# Designing a minibinder against a KTSC domain-containing protein

Target sequence: MDRIRIKSNDLKSVGYDESMQTLEIEFHHGGVYQYFGVPKKIYDGLMKSVLSHGQYHTRYIKNRYRHEKSL

Starting binder, 92 residues: MFKRLKKLVTDEFIESFFDILVNFAGVPDFDPDELVDDFVNAVIKKKKKEAKGISKKEIKEFKRFLKENIIPEYKKNPKKKYLMRVWRILRN

In silico complex, binder last:
């Protein structure tokens, strides 16, 4: 999955596959995680929100969607 | 009342705030009061120079003002156009 680098203390890069509804997040501390069943509006919110990427992830992604470490 | 803080809340910022509110309408475990806190803190951080000298007390009171005046309206009608009208009244 292609990812784009973002300016964030915690998140290094983010990718999204709308057809699979799969969000992929690379963290600066290491590890790549895939989040499943993620609607595009949640990805759009992560990328466009006034909130920091880390706050948005913690509040609206981390514990709301099933996820697996992919690397 | 809250003139400096209201000025920091640009149209772009309040629209982003309302987009989150509308997107999470009816979602379990979503706490809109918590979002108000996060939003105000984010605005202060992004506008740090312009926010210089605003007391912690005034920031806390502004958070309370938003919670008391916006969140009930959101619960009644979670639509962006409505919430933008509510904000236009409040910011004056």
């Amino acid at each position: 999955m292609d990812r784009i680098r973002i300016k964030s203390n915690d998140l290094k890069s983010v990718g999204y596959d709308e057809s699979m509804q799969t969000l992929e997040i690379e963290f600066h501390h290491g590890g790549v995680y895939q989040y499943f069943g993620v609607p595009k509006k949640i990805y759009d919110g992560l990328m466009k929100s006034v909130l920091s990427h880390g706050q948005y992830h913690t509040r609206y992604i981390k514990n709301r969607y099933r996820h697996e470490k992919s690397l | 009342m809250f003139k400096r803080l209201k000025k920091l809340v640009t149209d772009e910022f309040i629209e982003s705030f309302f987009d989150i509110l509308v997107n999470f309408a009816g979602v379990p475990d979503f706490d809109p009061d918590e979002l108000v806190d996060d939003f105000v803190n984010a605005v202060i951080k992004k506008k740090k120079k312009e926010a210089k000298g605003i007391s912690k007390k005034e920031i806390k009171e502004f958070k309370r003002f938003l919670k008391e005046n916006i969140i009930p309206e959101y619960k009644k009608n979670p639509k962006k156009k409505y919430l933008m009208r509510v904000w236009r009244i409040l910011r004056n």

All structures and effects on binding described here come from computer prediction, not from laboratory measurement.

## 1. Position 30

The starting binder is our reference, the best design so far. The first mutant changes F to Y at position 30, a loop residue resting against target Y60.

This mutant is predicted to perform far worse than the reference, and no reliable complex emerges. Tyrosine adds only a hydroxyl, so the site may lack room or a hydrogen-bond partner for it.

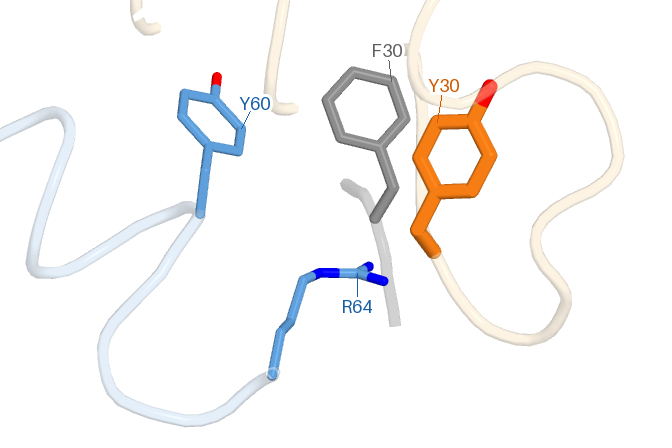
F to Y at position 30 near target Y60 and R64, with the old side chain gray, the new one orange and target residues blue. The close-ups each come from a single predicted structure, whose polar contacts are dashed; the text counts only contacts that most of the models share.

## 2. Positions 23, 24, 35 and 48

The changes are N to D at position 23, F to N at 24, L to F at 35 and K to G at 48. Binder N23 touches target K41 and makes a backbone hydrogen bond with it, while F24 lies against target I42, Y60 and R64. Binder L35 grazes target L51 and Y60, and the binder's K48 has no lasting contact.

Predicted affinity falls sharply, and the binder's placement becomes uncertain. Simultaneous changes leave the cause open.

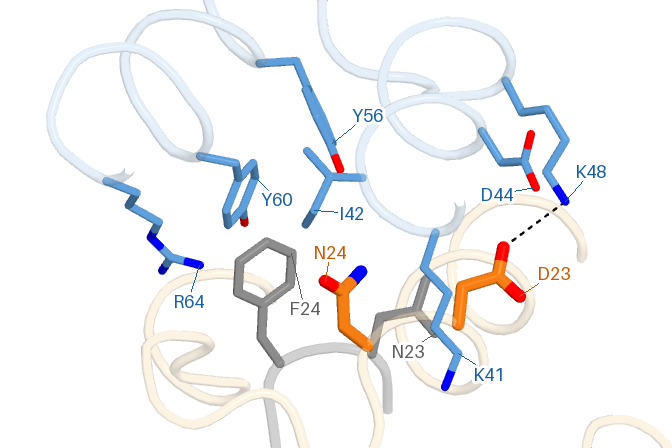
F to N at position 24 and N to D at 23, near target K41, I42, Y60 and R64.

## 3. Position 24

Now F to N at position 24 is made alone, replacing the ring in helix 2 that meets target I42, Y60 and R64.

The mutant is a stronger predicted hit and becomes the reference. N24 hydrogen-bonds to target R64, while binder A42 loses touch with target V50. A small amide probably suits the arginine's polar tip better than a ring does. This change alone therefore cannot explain mutant 2.

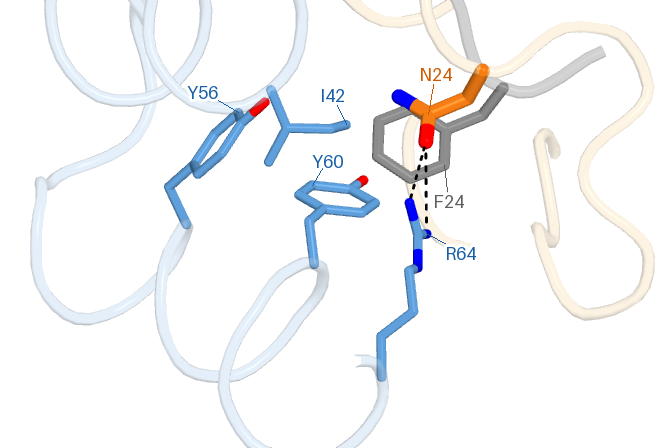
F to N at position 24, with target I42, Y56, Y60 and R64.

## 4. Positions 13, 17, 20 and 35

This mutant changes F to L at position 13, F to V at 17, I to M at 20 and L to A at 35. Binder F13 rests on target V50, which F17 just reaches. I20 sits against target L51, Y56 and Y60, and L35 brushes L51 and Y60.

The changes are predicted to make binding much worse, leaving no dependable arrangement. All the new side chains are nonpolar, but most are smaller, so together they may leave gaps in the interface or the binder's core.

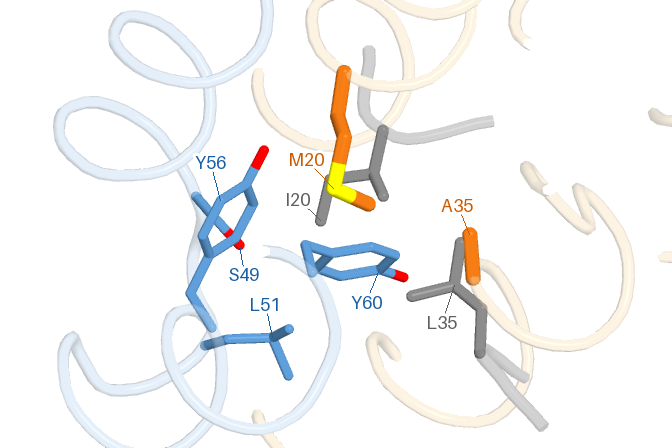
I to M at position 20 and L to A at 35, near target S49, L51, Y56 and Y60.

## 5. Positions 24, 27, 38 and 42

Here we have N to F at position 24, V to Y at 27, D to L at 38 and A to R at 42. Binder N24 hydrogen-bonds to target R64, which V27 skims. D38 hydrogen-bonds to target Q55 and forms a salt bridge with R59, and binder A42 touches target L51.

Interaction is expected to be strongly disfavoured, and the complex cannot be modelled reliably. Losing polar bonds and placing an arginine near target R59 are plausible causes, but no change is isolated.

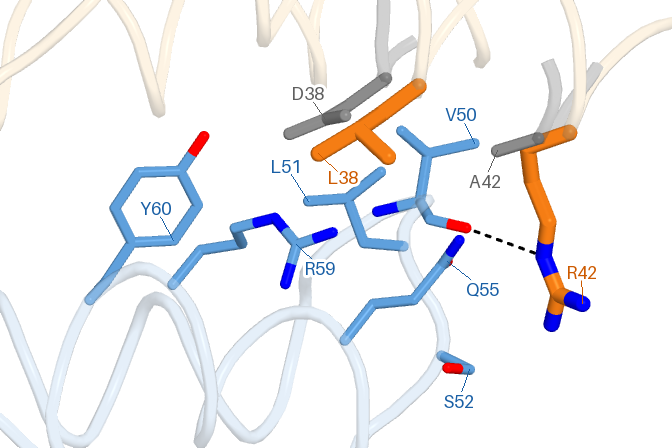
D to L at position 38 and A to R at 42, near target V50, L51, Q55 and R59.

## 6. Position 23

Next comes N to D at position 23 alone. The asparagine touches target K41 and shares a backbone hydrogen bond with it.

The model leaves this mutant less able to bind than the reference. D23 still touches K41, but the hydrogen bond disappears without a salt bridge replacing it, and binder I20 loses target Y56. In this background, the opposite charge apparently does not repay those losses.

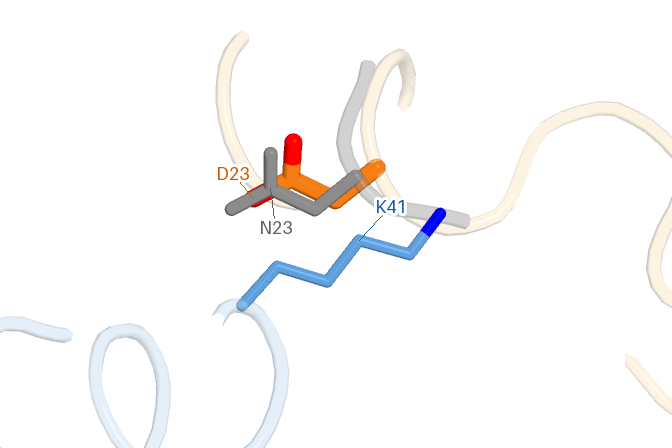
N to D at position 23, beside target K41.

## 7. Position 46

The change is K to E at position 46, where the lysine in helix 3 leans on target V50.

Predicted performance is far below the reference, with no trustworthy placement. Glutamate reverses the charge and offers a shorter nonpolar stalk, but the contact with V50 hardly explains so large an effect.

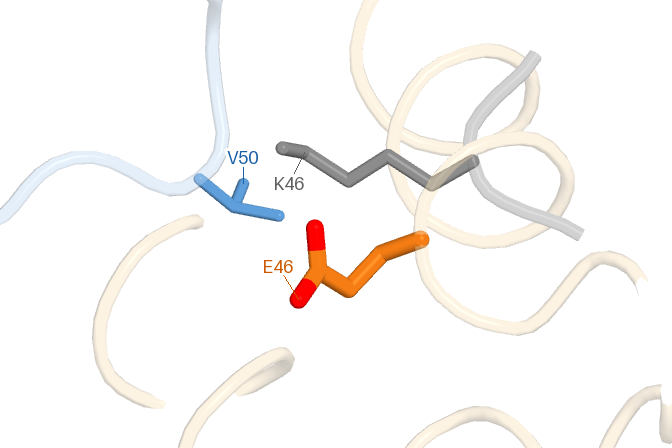
K to E at position 46, beside target V50.

## 8. Positions 13, 14, 24 and 42

This mutant combines F to D at position 13, I to A at 14, N to H at 24 and A to N at 42. Binder F13, N24 and A42 meet target V50, R64 and L51 respectively, while I14 has no stable contact.

Computed affinity drops steeply, and no convincing complex forms. Short polar groups may fit poorly beside V50 and L51, though the other changes could matter as much.

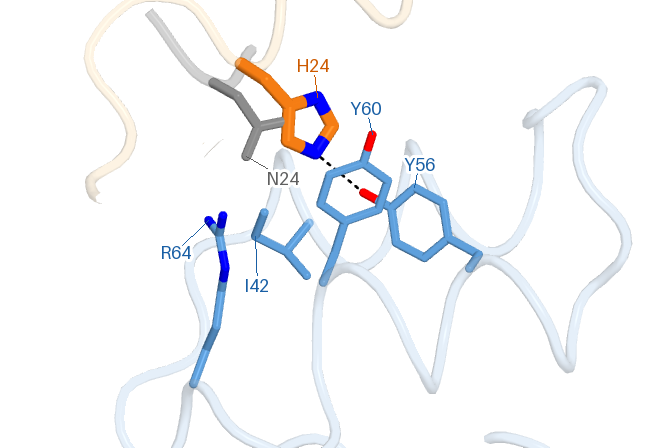
N to H at position 24, with target I42, Y56, Y60 and R64.

## 9. Position 27

V to Y at position 27 is now made alone. This loop valine only skims target R64.

The mutant is a far stronger predicted hit and becomes the reference. Y27 lies against R64, probably because its longer, flat side chain offers the arginine a broad surface. Binder N24 gains target Y60, A42 regains target V50, and I20 trades target Y56 for S49. Mutant 5 contained this same change, showing how a group can hide a useful member.

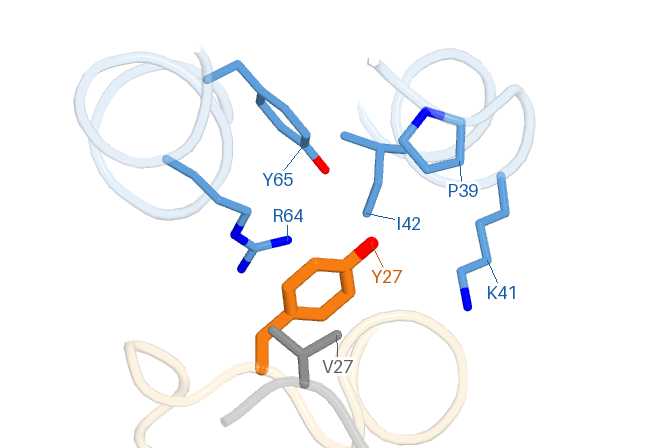
V to Y at position 27, with target P39, K41, I42, R64 and Y65.

## 10. Position 26

We change G to P at position 26, a loop residue with no sustained target contact.

This is predicted to make the binder engage much less well than the reference. P26 makes no steady contact either, and binder I20 loses target S49. Glycine allows backbone angles that proline forbids, so the loop carrying Y27 may be strained.

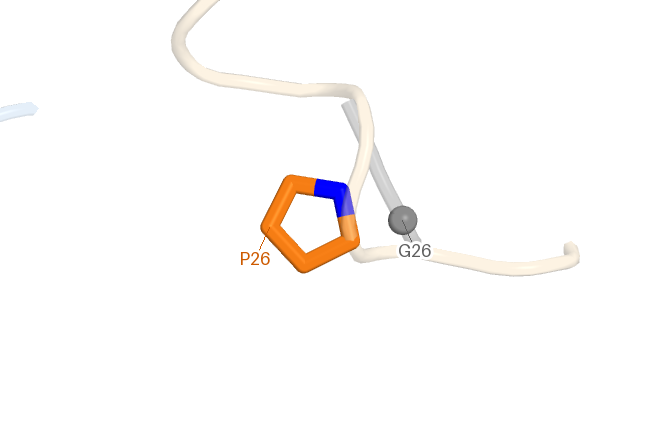
G to P at position 26, with no target residue near enough to draw.

## 11. Position 41

The change is N to D at binder position 41, in helix 3, which has no regular partner on the target.

Interaction is expected to be essentially unaffected, so the reference stays. D41 also remains clear of the target, which probably explains why its charge matters little.

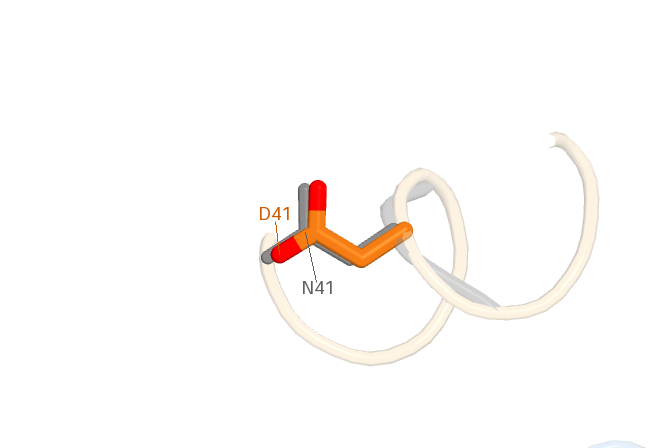
N to D at position 41, with no target residue close enough to show.

## 12. Positions 13, 24, 35 and 42

The changes are F to T at position 13, N to D at 24, L to S at 35 and A to D at 42. Binder F13 and A42 touch target V50, N24 meets target Y60 and R64, and L35 grazes target L51 and Y60.

The prediction leaves this mutant far less able to bind, with its position unresolved. Making several nonpolar residues polar may disrupt packing around V50 and L51. Aspartate at 24 cannot be judged separately.

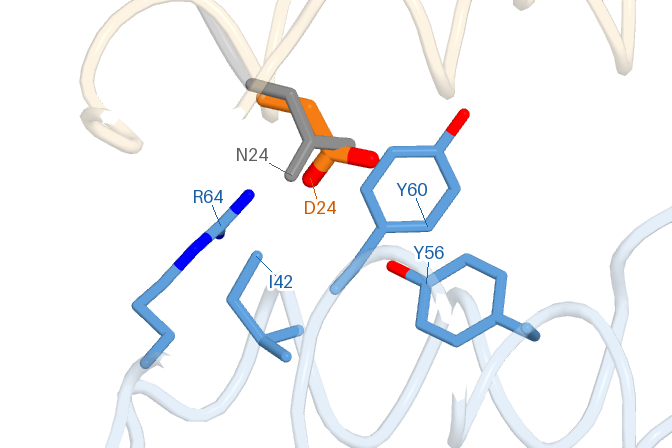
N to D at position 24, laid onto the reference's pose, with target I42, Y56, Y60 and R64.

## 13. Positions 13, 24, 27 and 47

This mutant has F to D at position 13, N to F at 24, Y to V at 27 and K to L at 47. Binder F13 touches target V50, N24 and Y27 both engage target R64, and K47 has no persistent contact.

It is modelled to perform far worse than the reference and finds no reliable fit. Undoing both earlier gains around R64 probably contributes, although the other changes may add to the loss.

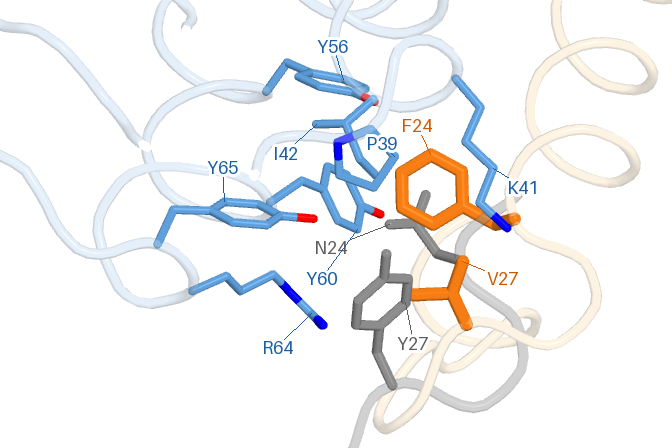
N to F at position 24 and Y to V at 27, near target I42, Y60, R64 and Y65.

## 14. Position 39

Next is F to I at position 39, whose ring in helix 3 rests on target V50.

Predicted affinity stays about level, and the reference is kept. I39 only brushes target V50 and L51. Binder A42 and K46 lose V50 while E12 gains it, suggesting that the binder can cover this valine in different ways.

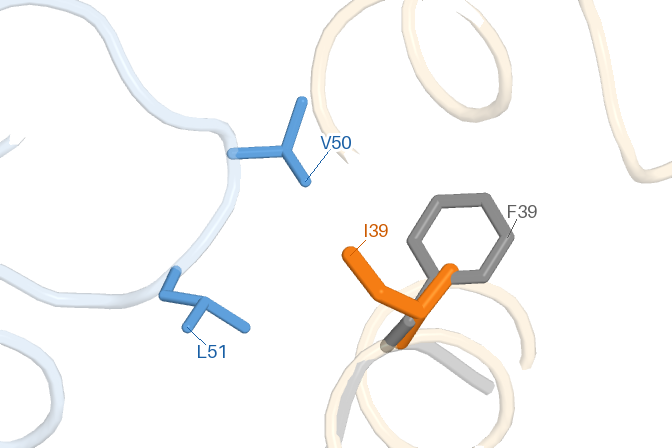
F to I at position 39, with target V50 and L51.

## 15. Positions 23, 27, 29 and 38

We change N to S at position 23, Y to L at 27, D to S at 29 and D to Q at 38. Binder N23 touches target K41, and Y27 lies on target R64. D29 and D38 form salt bridges with target R64 and R59 respectively, and D38 also bonds to Q55.

This is a far weaker predicted hit, without a credible bound structure. Removing the ring and both charges together probably deprives the target's arginines of favourable partners.

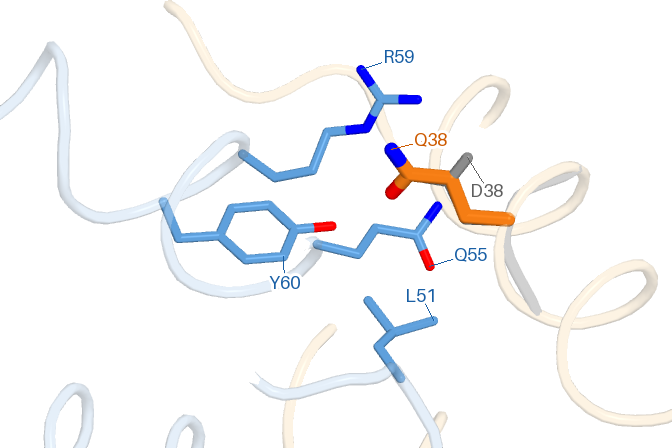
D to Q at position 38, laid onto the reference's pose, with target L51, Q55, R59 and Y60.

## 16. Positions 13, 22, 23 and 71

The changes are F to E at position 13, V to I at 22, N to D at 23 and I to L at 71. Binder F13 touches target V50 and N23 touches target K41, while V22 and I71 have no steady contact.

Together they are predicted to make the binder engage better, and this mutant becomes the reference. E13 still touches V50, perhaps through its nonpolar stalk, and D23 still touches K41. I22 and L71 stay off the target. Binder I20 regains target Y56 and N24 hydrogen-bonds to it, while A42 and K46 lose V50.

No single change can take the credit. Aspartate at 23 was unfavourable in mutant 6, so either its effect depends on background or its companions outweigh it.

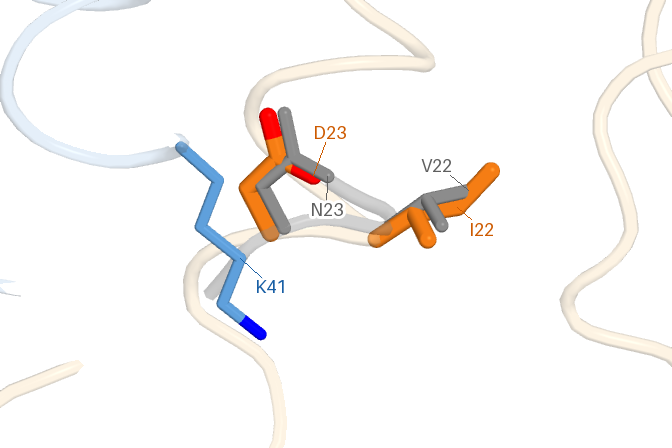
N to D at position 23 and V to I at 22, near target K41.

## What this target wants from a binder

The best design is mutant 16, which also carries the changes from mutants 3 and 9. It is predicted to bind far better than the start, with a confidently modelled interface.

Final sequence: MFKRLKKLVTDEEIESFFDILIDNAGYPDFDPDELVDDFVNAVIKKKKKEAKGISKKEIKEFKRFLKENILPEYKKNPKKKYLMRVWRILRN

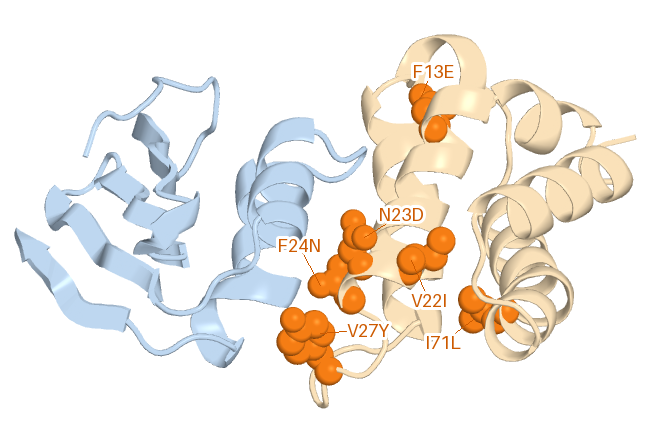
The whole final complex, with the target pale blue, the binder pale orange and side chains that differ from the start as orange spheres.

The predictions favour surrounding target R64 with an amide at binder position 24, an aromatic ring at 27 and an acid at 29. They also favour keeping acids at 34 and 38 opposite target R59. The evidence is strongest for N24 and Y27, each changed alone.

The modelled nonpolar contact rests on binder I20 against target L51, Y56 and Y60, and on F30 against Y60. Target V50 takes a backbone hydrogen bond from binder S16 and accepts varied neighbours: phenylalanine or isoleucine at 39, and phenylalanine or, in the final background, glutamate at 13.

The predictions argue against tyrosine at 30, proline at 26 and glutamate at 46, and call for caution with aspartate at 23 on its own. They also disfavour shrinking or polarising several nonpolar residues at once, or stripping the target's arginines of their partners.